Reading mutations at the interface of a ThiS minibinder

The target is the thiamine biosynthesis protein ThiS from a Gemmatimonadota bacterium, and the starting design is an 86-residue minibinder that meets it with a strand, a helix and nearby loops. Every structure and binding outcome here is predicted, not measured.

Target sequence: MVSGNNKIEAMVNGETREIAKGLLVSELLESLELNPLLVVVELNEVIVSRERFSEIEICHGDKVELVHFVGGG

Starting design: QFEFKLIPQSEKDRKILERNKEKKKKLLKKLLKKLKKKNIDLDDFDSFEDISEKDRKYIFKQAKKVLKKLRKELGVKGLEFVIEFD

Co-folded model of the target and the binder:
Amino acid sequence: MVSGNNKIEAMVNGETREIAKGLLVSELLESLELNPLLVVVELNEVIVSRERFSEIEICHGDKVELVHFVGGG
Amino acid sequence: QFEFKLIPQSEKDRKILERNKEKKKKLLKKLLKKLKKKNIDLDDFDSFEDISEKDRKYIFKQAKKVLKKLRKELGVKGLEFVIEFD
Repeated sequence: MVSGNNKIEAMVNGETREIAKGLLVSELLESLELNPLLVVVELNEVIVSRERFSEIEICHGDKVELVHFVGGG
Repeated sequence: QFEFKLIPQSEKDRKILERNKEKKKKLLKKLLKKLKKKNIDLDDFDSFEDISEKDRKYIFKQAKKVLKKLRKELGVKGLEFVIEFD
């Protein structure tokens, strides 16, 4: 009710953030400067397949958990 | 070879994590023991791509538990868990 039309709140790694309404998982990762090939994303207790990062919209009240895997030869 | 990194997103959280580095070490050691019980030895992998999807999910689950415990007991927020391979 008091939320703005262009913004929503979602929890990312335990921290509530105000993000753009309609933001995709892929766009969240880009804003955090994370390589989507090297991250595991869980949305509302369900691991999101990498192929769906550009299809899934983050909604108000969503909980996102991220673990980043880096490196390798 | 691998390394666990817990990266705070704020100076406040960085200082809290520094003051509690022994608890952090204990939680990460416990995580490693759980992985070894499932025959997951991170020293055996050279990169993220070498880890099976099943093992990646299990590692994620254990890393999430560490993050949740640090948030609950220390109040740190926005903590990034990174697993880095050489």

The binder's second strand runs alongside the target's C-terminal stretch, where Phe81, Ile83 and Phe85 make backbone hydrogen bonds to target His68, Val70 and Gly72. The binder's second helix lies across the neighboring surface, setting Phe60 against target Val40, Glu42, Glu65 and Val67. From the same helix, Lys64 forms salt bridges with target Glu42 and Glu45, and Arg71 forms one with target Glu65. Each candidate below is made from the best design so far, called the parent, and compared with it.

Ala63→Leu is annotated as affinity-reducing in the prediction. This position on the second helix touches target Val67 with either side chain, so the larger leucine finds no new partner. Binder Phe60 gains contact with target Ile47, but binder Phe81 loses Val67, Ser47 loses target Gly72, and Gly78 loses its backbone hydrogen bond to target Asn13. The extra bulk probably displaces neighbors in a space that alanine already fills. The starting design remains the parent.

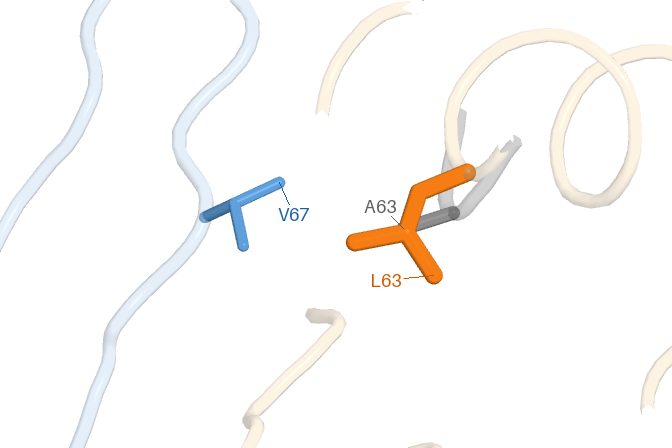
Ala63→Leu beside target Val67, with the old side chain in gray, the new one in orange and target residues in blue, as in all the close-ups. These views use one predicted model apiece and draw its polar contacts as dashes; the description keeps to bonds found in a majority of the models.

With Tyr58→Phe, the binder is predicted to bind about as strongly as the parent. Position 58 is also on the second helix, but neither ring has a steady contact with the target, which may be why the hydroxyl is dispensable. Elsewhere, binder Phe48 picks up target Val40 while Ser47 lets go of target Gly72. The mutation is not kept.

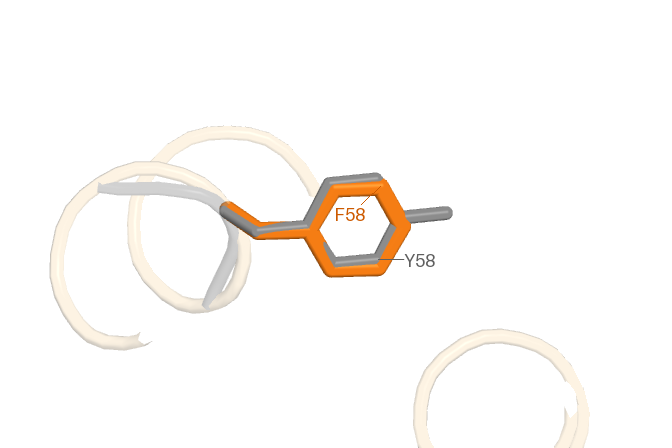
Tyr58→Phe, with no target residue near enough to be drawn.

Carrying Ile83→Pro, the binder is expected to attach far less firmly. Ile83 lies in the middle of the paired strand, making backbone hydrogen bonds with target His68 and Val70 and resting its side chain against Phe69. The proline variant has no reliably modelled position on the target. Proline lacks a backbone NH and fits poorly within a sheet, so it likely disrupts the pairing. The parent stays.

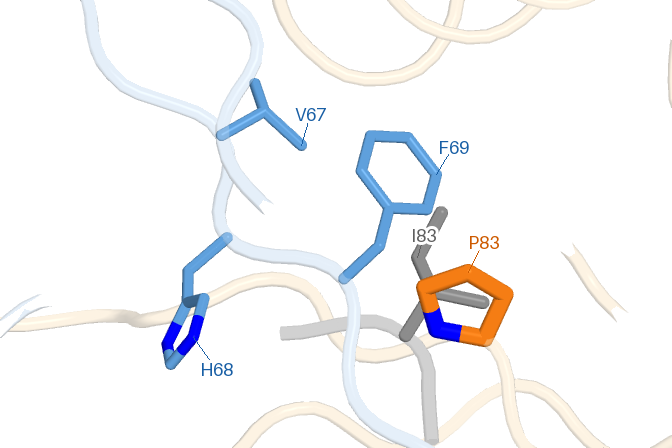
Ile83→Pro with target Val67, His68 and Phe69.

Gln9→Lys and Phe48→Ile, made together, are annotated as affinity-enhancing in the prediction. Both are in loops. Gln9 has no steady target contact, and Lys9 sits near target Arg17, a like charge that offers no obvious benefit. Ile48 keeps the phenylalanine's hydrophobic contacts with target Leu38 and Phe69. Binder Lys64 now also touches target Glu65 and Phe85 reaches target Phe69, while Ser47 loses target Gly72. The interface may settle a little differently, but neither mutation can be credited alone. Both pass into the new parent.

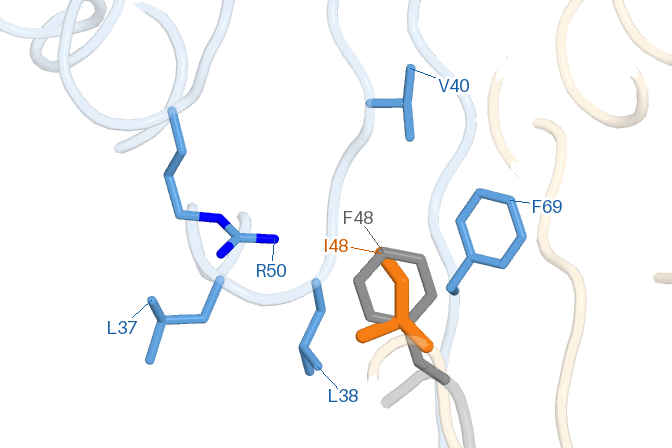
Phe48→Ile with target Leu37, Leu38, Val40, Arg50 and Phe69.

The Leu67→Met candidate is predicted to bind more strongly than the parent. From the second helix, the leucine only grazes target Asn13, Glu65 and Leu66, whereas methionine makes a steady contact with Asn13. Its longer, unbranched and flexible side chain plausibly reaches a surface that leucine cannot quite cover. This candidate becomes the parent.

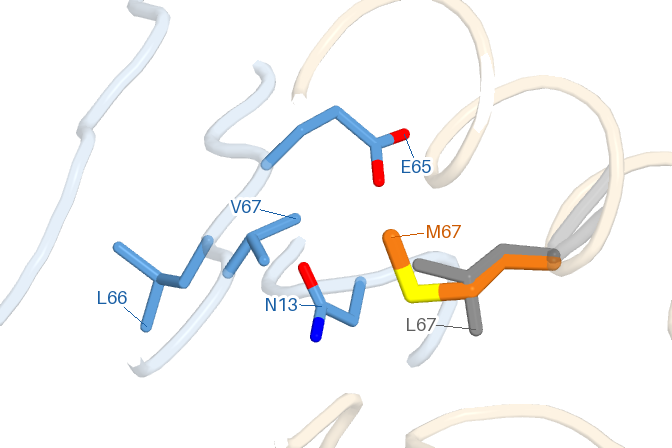
Leu67→Met with target Asn13, Glu65, Leu66 and Val67.

Carrying Phe81→Tyr, the binder is modelled as attaching far less firmly. Phe81, on the paired strand, lies against target Val67 and shares a backbone hydrogen bond with target His68. With tyrosine, no dependable complex emerges. The only addition is a hydroxyl, which suggests that the ring occupies a snug, nonpolar space with no place for a polar tip. The mutation is dropped.

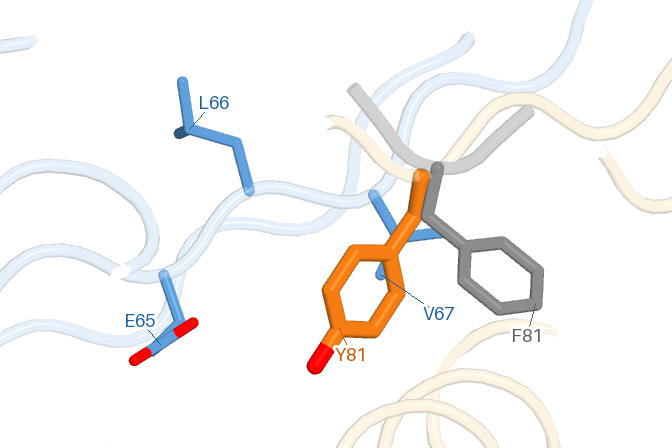
Phe81→Tyr with target Glu65, Leu66 and Val67.

The predicted annotation for Phe60→Tyr is strongly affinity-reducing. In the parent, this helix residue contacts target Val40, Glu42, Glu65, Leu66 and Val67. Tyrosine gains a hydrogen bond to Glu42 and a contact with target Ile47, but gives up Glu65 and Leu66. Binder Ile51, Lys64 and Met67 also lose their contacts with target Phe69, Glu65 and Asn13, respectively. The enlarged ring seems to sit differently and unsettle its neighbors. Even with a new salt bridge from binder Glu53 to target Arg50 and a contact from Val82 to target His68, the candidate does not replace the parent.

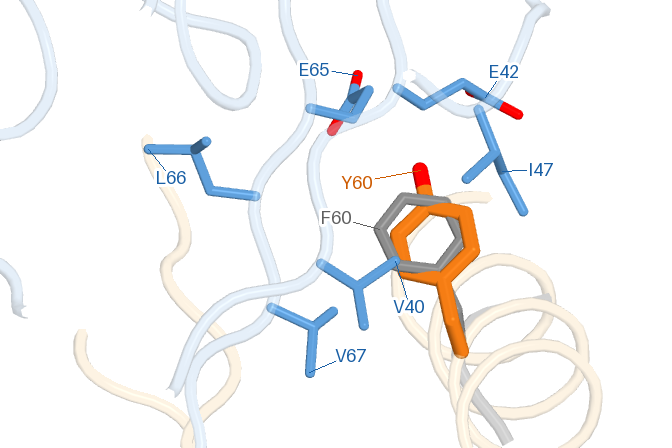
Phe60→Tyr with target Val40, Glu42, Ile47, Glu65, Leu66 and Val67.

With Asp46→Asn and Phe81→Leu together, the binder is predicted to bind far more weakly than the parent. In the parent, loop residue Asp46 makes a backbone hydrogen bond with target Gly72, and Phe81 covers target Val67. The double mutant cannot be placed on the target with confidence. Leucine may underfill the space left by the ring, or losing the aspartate's charge may disturb the loop, and this candidate cannot separate the two. Neither mutation is kept.

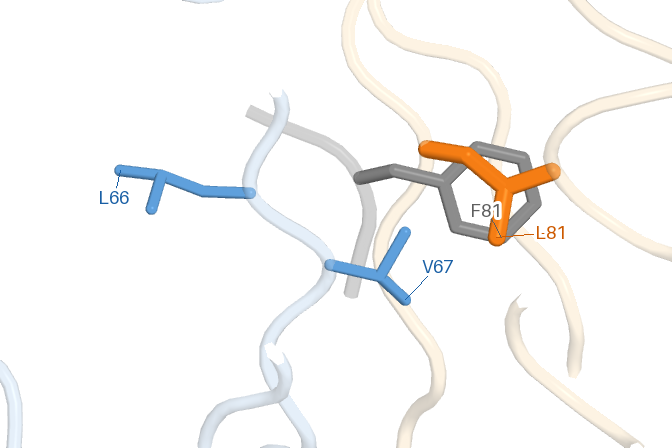
Phe81→Leu with target Leu66 and Val67.

Carrying Ser47→Arg, the binder is expected to attach less firmly. The loop serine only brushes target Gly71. Arginine makes contact with target Gly72, and binder Phe60 gains target Ile47, so the contacts do not explain the decline. A glycine tail does, however, offer a long, charged side chain little to grip. Serine stays.

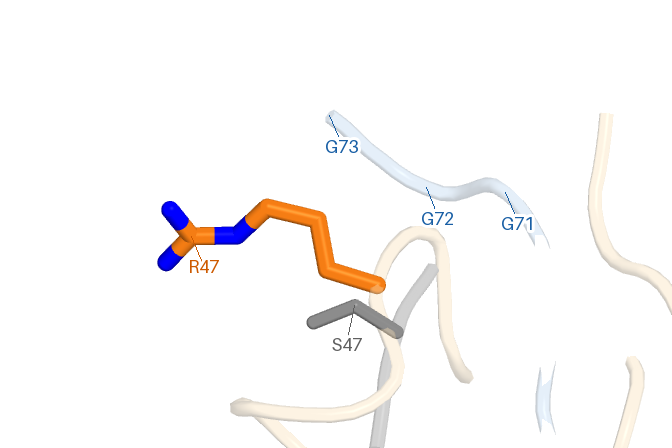
Ser47→Arg with target Gly71, Gly72 and Gly73.

Gly78→His is annotated as strongly affinity-reducing in the prediction. Gly78 sits in the loop leading into the paired strand, where its backbone hydrogen-bonds to the backbone of target Asn13. With histidine, the binder's placement becomes uncertain. Glycine allows close approach and backbone angles that other residues resist, and this loop may need either. The parent is unchanged.

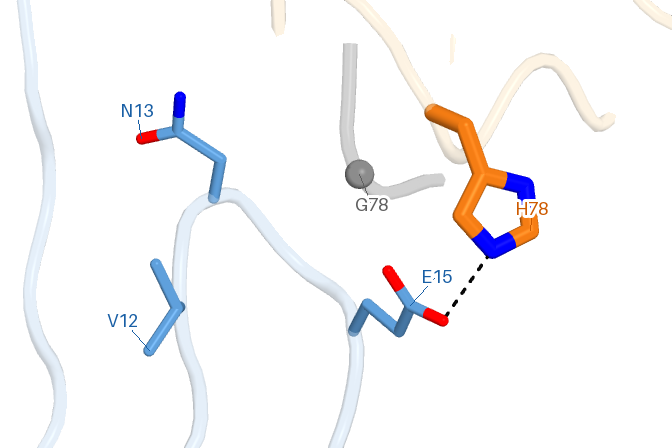
Gly78→His with target Val12, Asn13 and Glu15.

The Phe60→Trp candidate is predicted to bind far more weakly than the parent. Phenylalanine fits among target Val40, Glu42, Glu65, Leu66 and Val67, whereas tryptophan yields no trustworthy bound arrangement. Taken with the tyrosine result, this suggests a site with little room for anything larger than a phenyl ring. Phe60 is retained.

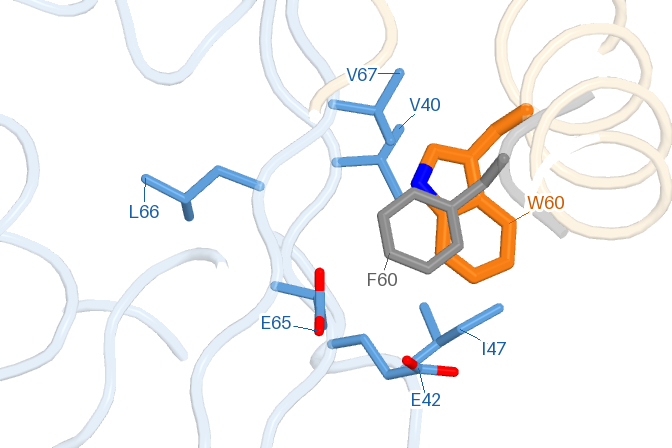
Phe60→Trp with target Val40, Glu42, Ile47, Glu65, Leu66 and Val67.

Carrying Arg71→Gln, the binder is expected to attach with about equal firmness. Glutamine preserves this helix position's hydrogen bond to the backbone of target Asn13, but loses the arginine's packing against Asn13 and Gly14 and its salt bridge to target Glu65. Binder Lys68 forms a salt bridge with Glu65 instead, which may offset the loss. The parent keeps its arginine.

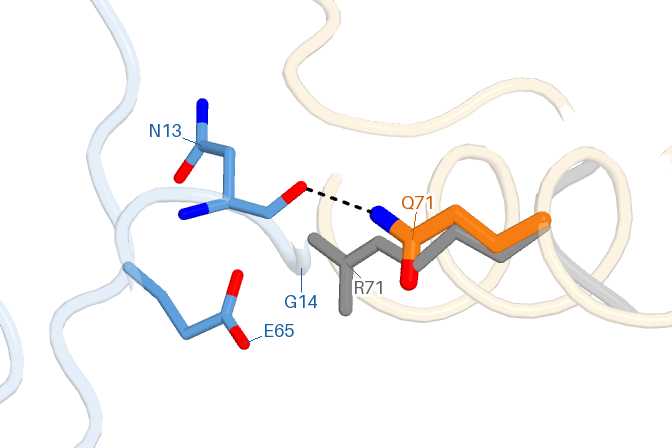
Arg71→Gln with target Asn13, Gly14 and Glu65.

For Arg56→Gln, the predicted annotation is affinity-enhancing. Arg56, on the second helix, holds a positive charge close to target Arg50. Glutamine is neutral, and its amide can accept a hydrogen bond from arginine; in the model it bonds to Arg50. Exchanging a repulsion for an attraction is the likely source of the gain. This candidate becomes the parent.

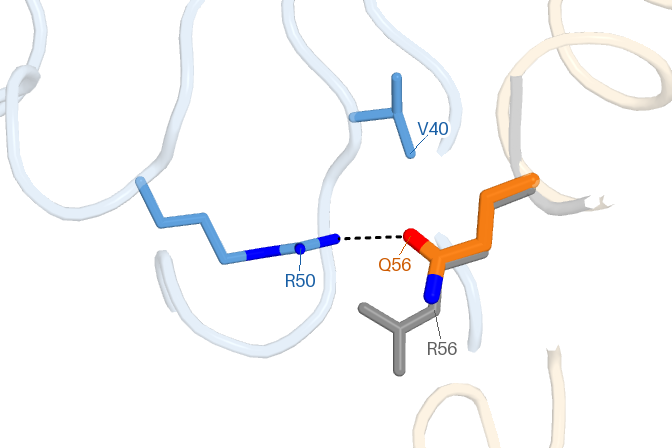
Arg56→Gln with target Val40 and Arg50.

With Phe81→Gln, the binder is predicted to bind far more weakly than the parent. Glutamine still touches target Val67 and keeps the backbone hydrogen bond to target His68. The losses appear nearby, as binder Ala63, Met67 and Lys77 part from target Val67, Asn13 and Gly14, respectively. The phenyl ring probably supports the surrounding helix and loop, with a shape and nonpolar character that none of the tested replacements matches. The mutation is dropped.

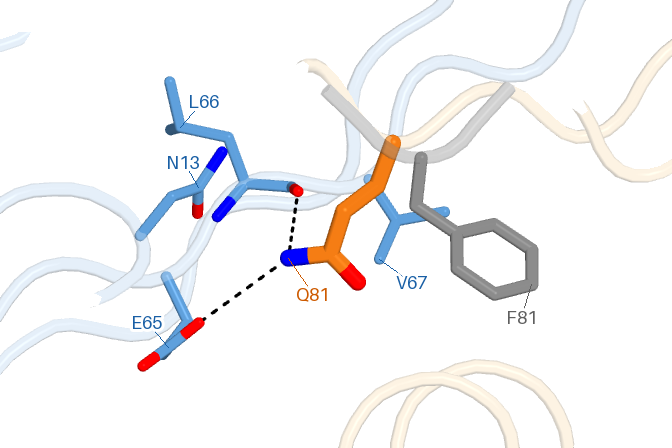
Phe81→Gln with target Asn13, Glu65, Leu66 and Val67.

Carrying Lys57→Ser, the binder is modelled as attaching about as firmly as before. The lysine extends from the second helix to lie against target Ile47, which the short serine scarcely reaches. That contact apparently contributes little. The parent stays.

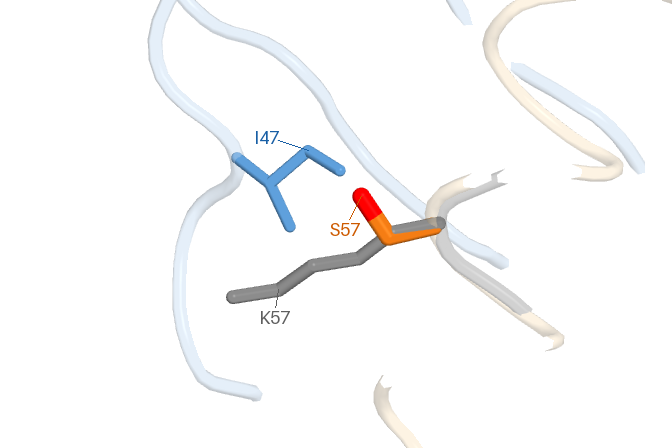
Lys57→Ser with target Ile47.

Ile48→Lys is annotated as roughly affinity-neutral in the prediction. Lysine keeps this loop position's contacts with target Leu38 and Phe69 and adds Val39, presumably using the nonpolar stem of its side chain. Elsewhere, binder Lys9 gains packing and a salt bridge with target Glu15, while Gln56 loses its hydrogen bond to target Arg50. These shifts may cancel, and the mutation is not adopted.

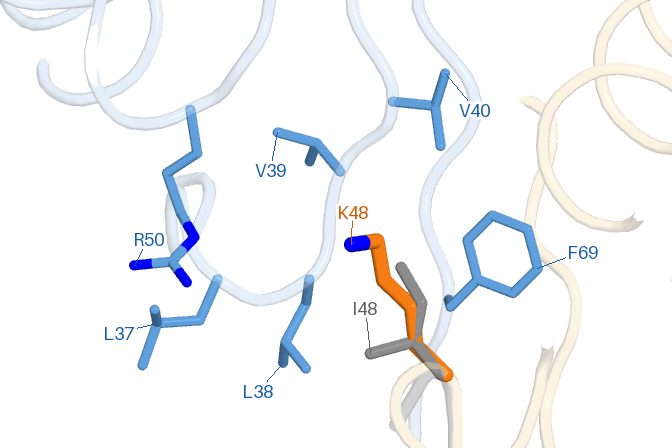
Ile48→Lys with target Leu37, Leu38, Val39, Val40, Arg50 and Phe69.

The best design overall carries Gln9→Lys, Phe48→Ile, Leu67→Met and Arg56→Gln. It is predicted to bind far better than the starting design, and its interface is modelled with confidence.

Final design: QFEFKLIPKSEKDRKILERNKEKKKKLLKKLLKKLKKKNIDLDDFDSIEDISEKDQKYIFKQAKKVMKKLRKELGVKGLEFVIEFD

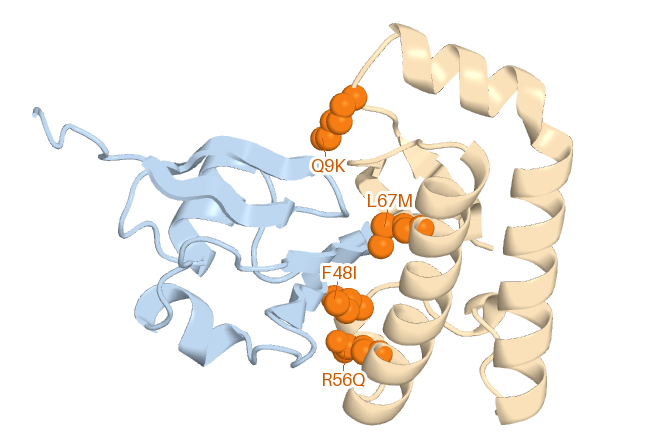
The whole final complex, with the target in pale blue, the binder in pale orange and the side chains that differ from the start as orange spheres.

For this target, the predictions favor a binder strand whose positions 81, 83 and 85 pair with target His68, Val70 and Gly72, entered through a glycine at 78 beside target Asn13. They favor phenylalanine at both 60 and 81, flanking target Val67, with a small alanine at 63. Proline at 83, a bulky residue at 63 or 78, a larger ring at 60 and a polar group at 81 are all best avoided.

Around that core, the predictions favor a flexible methionine at 67 to reach target Asn13 and a neutral hydrogen-bonding residue at 56, where a positive charge would face target Arg50. Serine is preferred to arginine at 47. Positive side chains suit target Glu42, Glu45 and Glu65, although Lys64 itself is untested and Arg71 appears replaceable when a neighbor takes over its salt bridge. Positions 57 and 58 tolerate the changes tried, and position 48 accepts either isoleucine or lysine against target Leu38 and Phe69.